The target is the bacterial ribosomal silencing factor RsfS: MEPLLAILREAVDEKKAIDPVVLDLKNISSITDYFLICSGKTGVQVRSIVDNIMDKLSEAGIEQPSKEGYPEARWILLDFGNVVVHVMQETDREFYGLENLWHDAKLLN

The starting binder is an antibody Fv: VH: QVQLVQSGAEVKKPGASVKVSCKGSGYTSLVFIVHWVRQAPGQRLEWIGEILFLNGEAKYNQKFKGRVTLTVDISASTAYMELSSLRSEDTAVYYCARGGEGLMKFILGIWGQGTLVTVSS VL: DVVMTQSPLSLPVTPGEPASISCRSSQSLLNDSGKNNLNWYLQKPGQSPQLLIYGASNRASGVPDRFSGSGSGTDFTLKISRVEAEDVGVYYCMQNFEYPYTFGQGTKVEIK

Here is the predicted structure of the unmutated complex.
């Protein structure tokens, strides 16, 4: 699973994703092990980040998840099971505050 | 198959409150938004607000500000809408809705069956 | 609030014939990704609304291909290529571009 996180972090960084964070949820929640949360300024950037993730997964031979929310590009969710990626526009990220829900989650890097 | 089942019809007096429940099933993720919409007799649909099921963050139509409260109970798989200080014009069918499979969270793709709330003296 | 205006408000149809419903918004619904935040619903008698079209032109799962949506910006159209008896009900356009989300007045489609 950590190799998947490395691919995902590189992919979002290449498209200049804003403030990417990884929350470690392994000992806190049964929903998943990790959240990767990042943002873009526009729907174009949000979609570009997700497209680069998909390209990196294809290059690595990893099965691609479905892209919930891709057409509107306000909040795209990619569910890998143990990792859930959230690519959001800045205003939605601030409003919904996913990273604040898990105050005791360990922030990685 | 994702389904939303709402609580039964209510009859209330002006000034009272009502709390409508919306129980979901058949979903695997908690990252979805529940929307609330009402329809008064012979009127258009009216969006009341939305709530992110995972953490209870809500956004309201300002028209209802101060009278509506949206909440979630994750363990019961249920969202709630409470409307206080009821008036006769609040008589309507109240719906919950959410996005369907593969749809964006901001599209109302799956609807509950509706809950008739009648406010009369 | 974004005002949604439908035309016509009443649409008697003959089965097998086409039908067309117009929806106009008071401001553009085109987002910065080139997608229109305009949706169409059908509310059959005694039922909850059901999603027909999202993003102006995308059919929801299970919706027959006789339904199509078009338009961009402020002007949108729902077309039914061949109306069937099961298509009766009230059709609503709805914008999810700006809070609060708003619906059109509805277009009642009925068999004449």
């Amino acid at each position: 699973m950590e190799p998947l996180l490395a691919i995902l972090r590189e992919a979002v960084d290449e498209k200049k994703a804003i403030d990417p964070v990884v929350l470690d949820l392994k000992n806190i929640s049964s929903i998943t092990d990790y959240f990767l949360i990042c943002s873009g300024k526009t729907g174009v950037q949000v979609r570009s980040i997700v497209d680069n993730i998909m390209d990196k997964l294809s290059e690595a031979g990893i099965e691609q998840p479905s892209k919930e929310g891709y057409p509107e590009a306000r909040w795209i969710l990619l569910d890998f099971g143990n990792v859930v990626v959230h690519v959001m526009q800045e205003t939605d990220r601030e409003f919904y505050g996913l990273e604040n829900l898990w105050h005791d989650a360990k922030l990685l890097n | 198959q994702v389904q939303l089942v709402q609580s039964g019809a209510e009859v209330k007096k002006p000034g009272a409150s009502v709390k409508v429940s919306c129980k979901g099933s058949g979903y695997t993720s908690l990252v979805f938004i529940v929307h609330w919409v009402r329809q008064a007799p012979g009127q258009r649909l009216e969006w009341i607000g939305e709530i992110l099921f995972l953490n209870g963050e809500a956004k309201y139509n300002q028209k209802f500000k101060g009278r509506v409260t949206l909440t979630v109970d994750i363990s019961a798989s249920t969202a709630y809408m409470e409307l206080s200080s009821l008036r006769s014009e609040d008589t309507a069918v109240y719906y919950c809705a959410r996005g369907g499979e593969g749809l964006m969270k901001f599209i109302l793709g799956i609807w509950g069956q509706g809950t008739l709330v009648t406010v009369s003296s | 609030d974004v005002v949604m205006t439908q035309s016509p408000l009443s649409l008697p149809v003959t089965p097998g014939e086409p039908a067309s419903i117009s929806c106009r918004s008071s401001q553009s619904l085109l987002n910065d990704s080139g997608k229109n935040n305009l949706n169409w619903y059908l509310q059959k008698p005694g039922q909850s609304p059901q999603l027909l079209i999202y993003g102006a032109s995308n059919r929801a799962s299970g919706v027959p291909d006789r339904f199509s949506g078009s338009g961009s910006g402020t002007d949108f159209t729902l077309k039914i290529s061949r109306v069937e008896a099961e298509d009766v009900g009230v059709y609503y356009c709805m914008q999810n571009f700006e809070y609060p989300y708003t619906f059109g007045q509805g277009t009642k489609v009925e068999i004449k």

The site on RsfS combines a largely hydrophobic patch, including W75, L77, F95, Y96 and L101, with a more polar loop from E68 to R74 and the start of a helix at G43. VH covers the patch, VL meets the helix, and both reach the loop. Binder residues are marked VH or VL and numbered sequentially along each chain. Every structure and outcome here is computed, and none has been measured.

Trial 1 makes the swap VH L54Y in CDR-H2, where the leucine rests against target L101. Predicted binding is reduced relative to the start. The model cannot place the variant with confidence, so its contacts are unknown, but a larger ring with a polar tip may fit this hydrophobic spot less well than leucine.

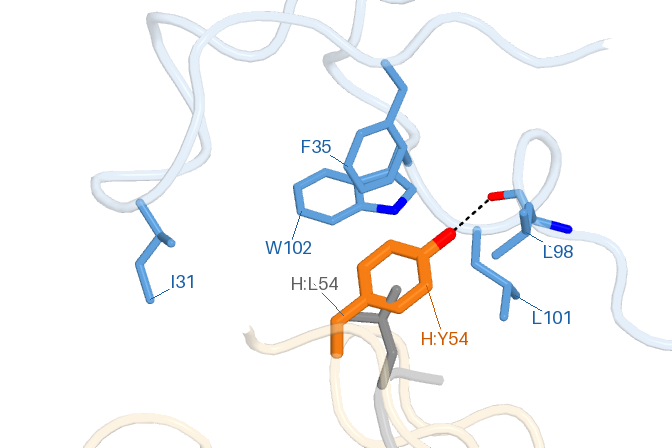
VH L54Y, with the old side chain in gray, the new one in orange, and target I31, F35, L98, L101 and W102 in blue. Dashes in these pictures mark polar contacts in a single prediction; a bond that most other predictions lack is treated as absent in the text.

Trial 2 tests VL D32L in CDR-L1. The aspartate touches target T42 and hydrogen bonds to the backbone of G43. This variant comes out behind in the prediction, with no dependable binding geometry. Aspartate suits the exposed backbone NH groups at the start of a helix, and leucine's inability to accept a hydrogen bond there is the likely cost.

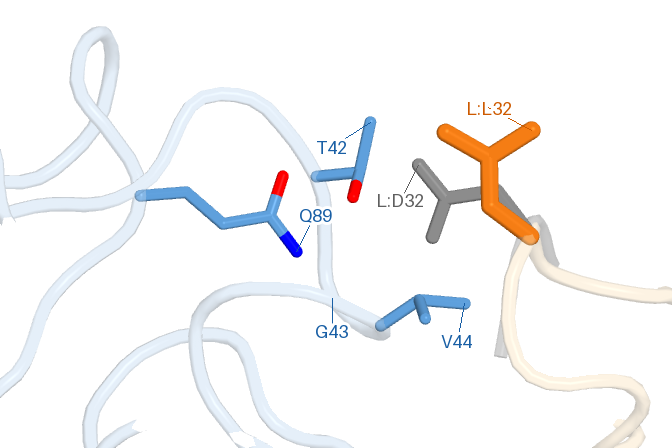
VL D32L, laid onto the earlier design's pose, near target T42, G43, V44 and Q89.

Trial 3 is VL N96S, at a CDR-L3 asparagine that only grazes target E72 and R74. By the model, the variant is less likely to bind, and its placement is uncertain. Such faint contacts do not explain the result, though the asparagine may help shape its own loop.

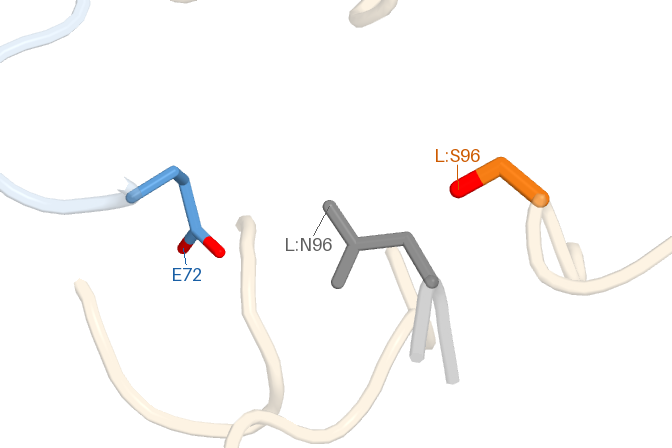
VL N96S beside target E72.

In trial 4, VH I33F replaces a CDR-H1 isoleucine that lies against target Y96. The predicted effect is negative. No reliable complex emerges to show where the ring goes. Two aromatic rings can pack well together, but this space may be too tight for phenylalanine.

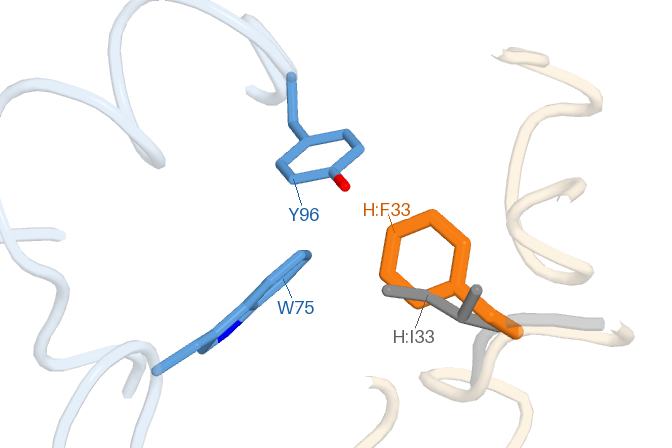
VH I33F with target W75 and Y96.

Trial 5 moves to CDR-H3 with VH F106H. The phenylalanine leans on target E72 and R74. The variant is expected to be a weaker binder, and the model does not settle on a position for it. Charged side chains also have hydrocarbon stems, which phenylalanine probably covers better than the smaller, more polar histidine does.

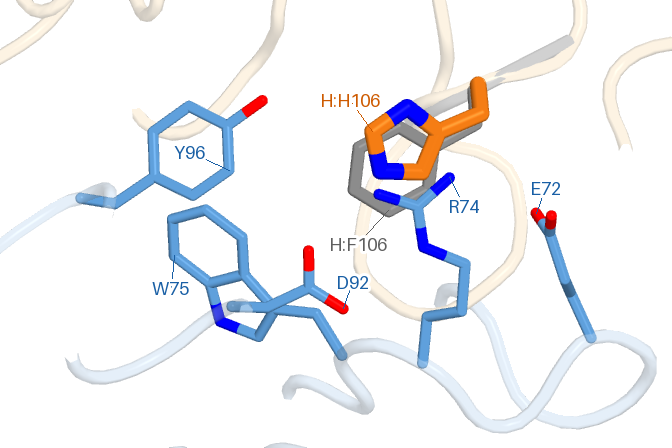
VH F106H, overlaid on the earlier design's pose, among target E72, R74, W75, D92 and Y96.

Trial 6 changes the neighboring residue with VH K105I. The lysine lies against target W75. Predicted binding is reduced, and the new contacts cannot be read with confidence. A long, flexible, positive side chain can stretch along a tryptophan ring, an arrangement that short, branched isoleucine may be unable to copy.

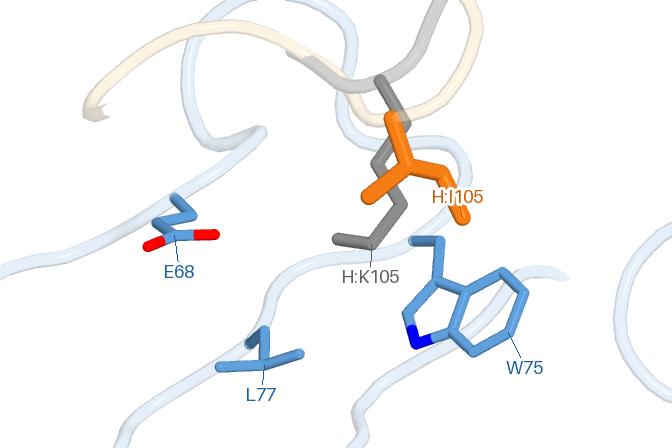
VH K105I near target E68, W75 and L77.

Trial 7 is VL S33A, at a CDR-L1 serine that hydrogen bonds to the backbone of target G43 and V44. The variant comes out ahead of the start in the prediction. The serine's bonds are gone, but the alanine's backbone hydrogen bonds to target R47, and elsewhere VH L30 gains a contact with target I31. A small shift in how the Fv sits may more than repay the lost bonds. The swap is carried forward, making this the best design so far.

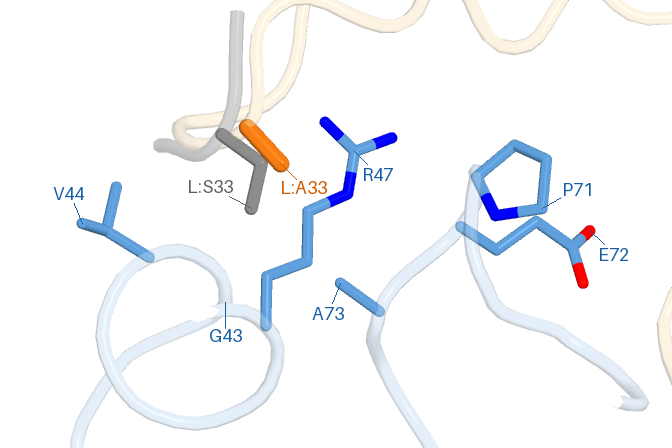
VL S33A with target G43, V44, R47, P71, E72 and A73.

Trial 8 adds VH L30D to that design, changing the CDR-H1 leucine that now meets target I31. The predicted effect is negative. The aspartate hardly reaches the isoleucine, which suggests that a useful hydrophobic contact is lost and a charge is left beside a nonpolar surface.

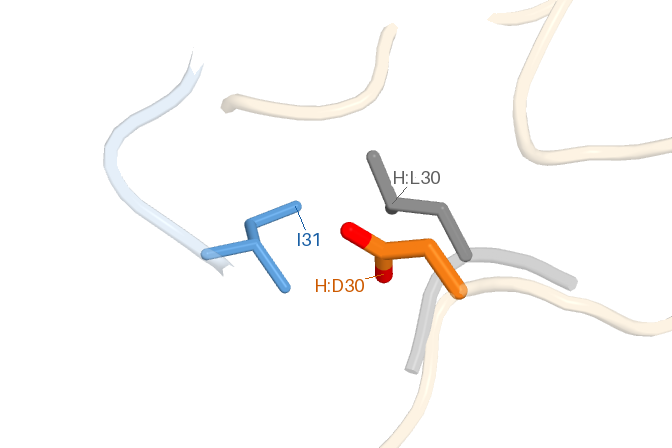
VH L30D beside target I31.

Trial 9 tests VH A58L in CDR-H2, where the alanine makes only a glancing contact with target F95. The variant falls far behind the best design so far in the prediction, without a trustworthy bound structure. The original contact is too slight to account for this. One possibility is that leucine crowds its surroundings and distorts the loop.

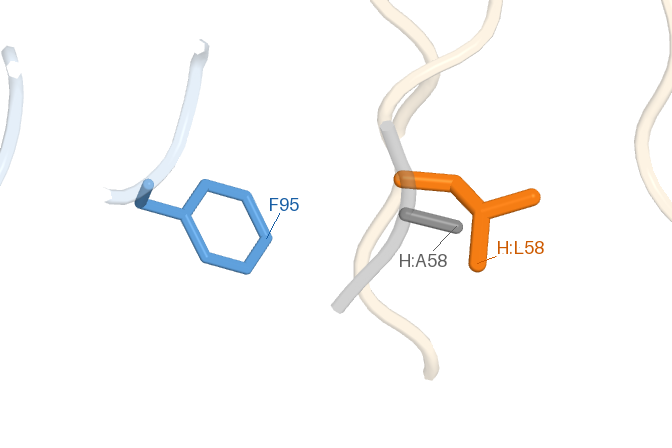
VH A58L beside target F95.

In trial 10, VH G102Y puts a large side chain on a CDR-H3 glycine that just brushes target E68. The variant is less likely to bind, by the model. For all its size, the tyrosine only skims target K67, E68 and G69. It probably costs the loop glycine's backbone freedom while adding little packing in return.

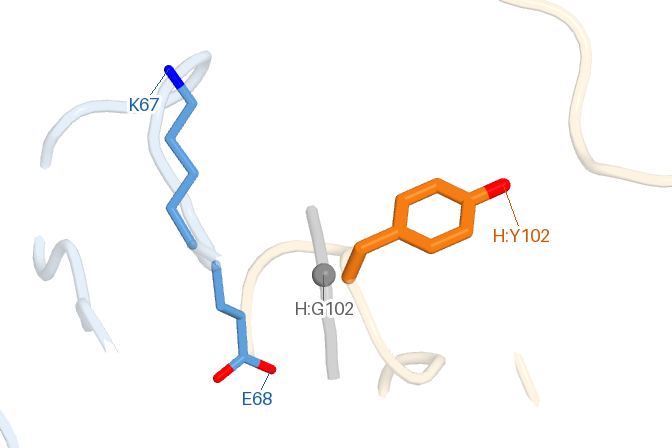
VH G102Y near target K67 and E68.

Trial 11 reverses a charge in CDR-H2 with VH E50R. The glutamate hydrogen bonds to target Y96. Predicted binding is sharply reduced, and the model finds no convincing arrangement for the complex. Glutamate can accept a hydrogen bond from a tyrosine hydroxyl, whereas arginine is a donor and is longer, so both chemistry and size may count against it.

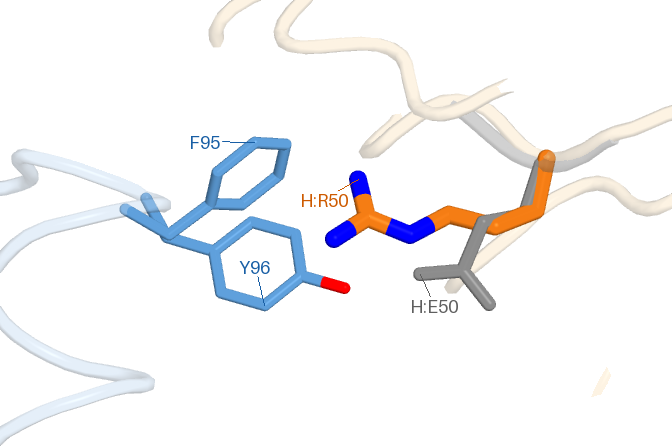
VH E50R, laid onto the earlier design's pose, with target F95 and Y96.

Trial 12 is VH V31S, at a CDR-H1 valine nestled against target W75, L77 and H86. The variant is expected to be a much weaker binder. Its position on the target is unresolved, but a small polar serine would presumably leave a gap over these strand residues where the valine's methyl groups sit.

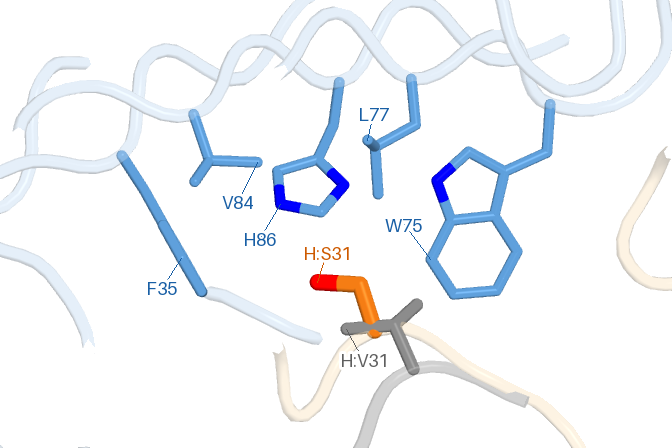
VH V31S among target F35, W75, L77, V84 and H86.

Trial 13 makes the swap VH E57A, shortening a CDR-H2 glutamate that rests on target Y96. Predicted binding is improved. Alanine touches the same tyrosine, so the contacts alone do not explain the gain. It may keep the useful packing while avoiding the cost of drawing an unpaired charge out of water. The swap joins VL S33A in the best design so far.

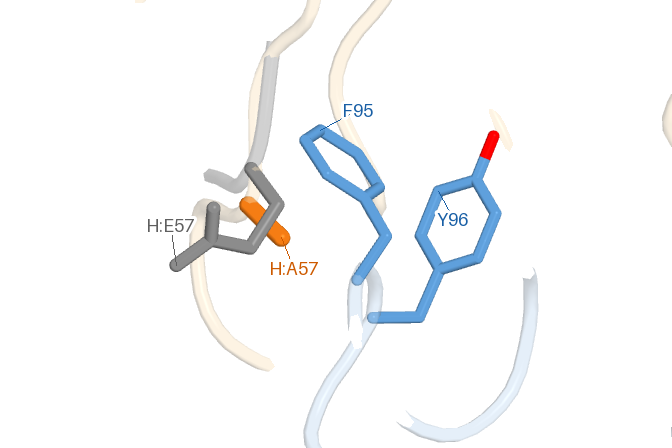
VH E57A with target F95 and Y96.

Trial 14 tests VH L52W, at a CDR-H2 leucine that touches both target W75 and Y96. The predicted effect is strongly negative, and the variant cannot be placed reliably. Leucine probably fills the room between these rings already, so tryptophan would push the surfaces apart.

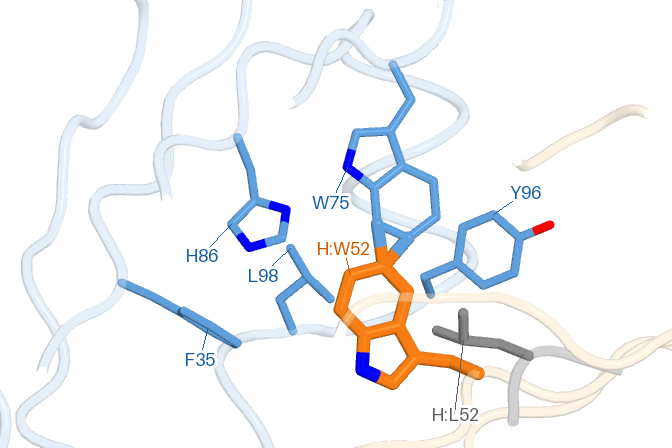
VH L52W among target F35, W75, H86, Y96 and L98.

Trial 15 is VL K35Y in CDR-L1. The lysine contacts target P71 and sits close to target R47, another positive charge. By the model, this variant is far more likely to bind than the best design so far. The tyrosine lies against target P71 and E72, and VL D32 gains a hydrogen bond to the backbone of target V44, while VH F106 loses its contact with target E72. Relief of charge repulsion and the packing of a ring on proline probably both help, although one swap cannot separate them. The swap is kept.

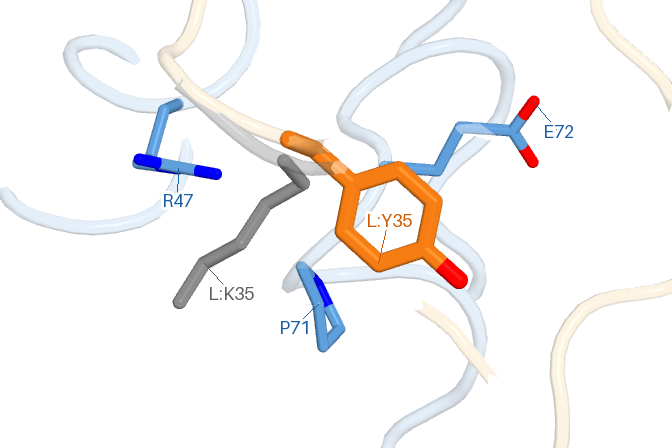
VL K35Y with target R47, P71 and E72.

The best design overall carries VL S33A, VH E57A and VL K35Y. Its interface is modelled with confidence, and it is expected to be a much stronger binder than the start.

Its sequence is: VH: QVQLVQSGAEVKKPGASVKVSCKGSGYTSLVFIVHWVRQAPGQRLEWIGEILFLNGAAKYNQKFKGRVTLTVDISASTAYMELSSLRSEDTAVYYCARGGEGLMKFILGIWGQGTLVTVSS VL: DVVMTQSPLSLPVTPGEPASISCRSSQSLLNDAGYNNLNWYLQKPGQSPQLLIYGASNRASGVPDRFSGSGSGTDFTLKISRVEAEDVGVYYCMQNFEYPYTFGQGTKVEIK

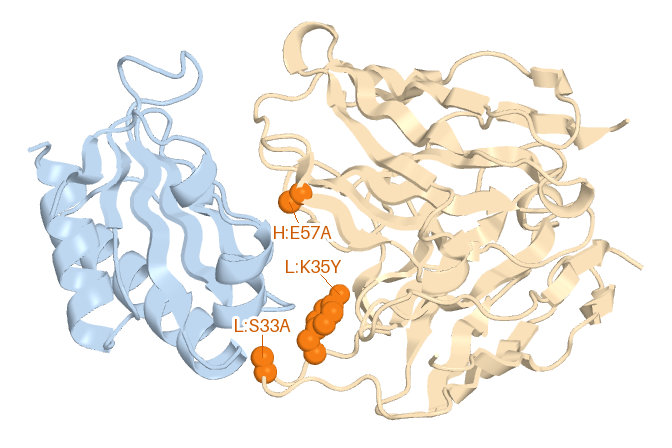
The whole final complex, with RsfS in pale blue, the Fv in pale orange, and the side chains that differ from the start as orange spheres.

Over the hydrophobic patch of RsfS, the predictions favor aliphatic side chains of moderate size: VH V31 on target W75, L77 and H86, VH I33 and L52 around target Y96, and VH L54 on target F35, L101 and W102. Nearby, VH L30 covers target I31. Larger aromatics at VH 33, 52 and 54 are disfavored, as are serine at VH 31 and aspartate at VH 30. Around target F95 and Y96, the model prefers a hydrogen-bonding glutamate at VH 50 and small alanines at VH 57 and 58.

Along the polar loop, the predictions favor keeping VH F106, which in the final design touches target R74, W75 and Y96, and VH K105, which rests on target W75 and forms a salt bridge with E68. VL Y99 and Y101 hydrogen bond to target R74, though no swap tests them. VH G102 and VL N96 are preferred to the replacements tried, despite making little contact.

At the helix start, the favored set is an aspartate at VL 32 to bond with the target backbone, an alanine at VL 33, and a neutral aromatic at VL 35 against target P71. Above all, the predictions argue against a positive charge near target R47, a charge reversal at VH 50, added bulk at VH 52 or 58, and the loss of hydrophobic packing at VH 31.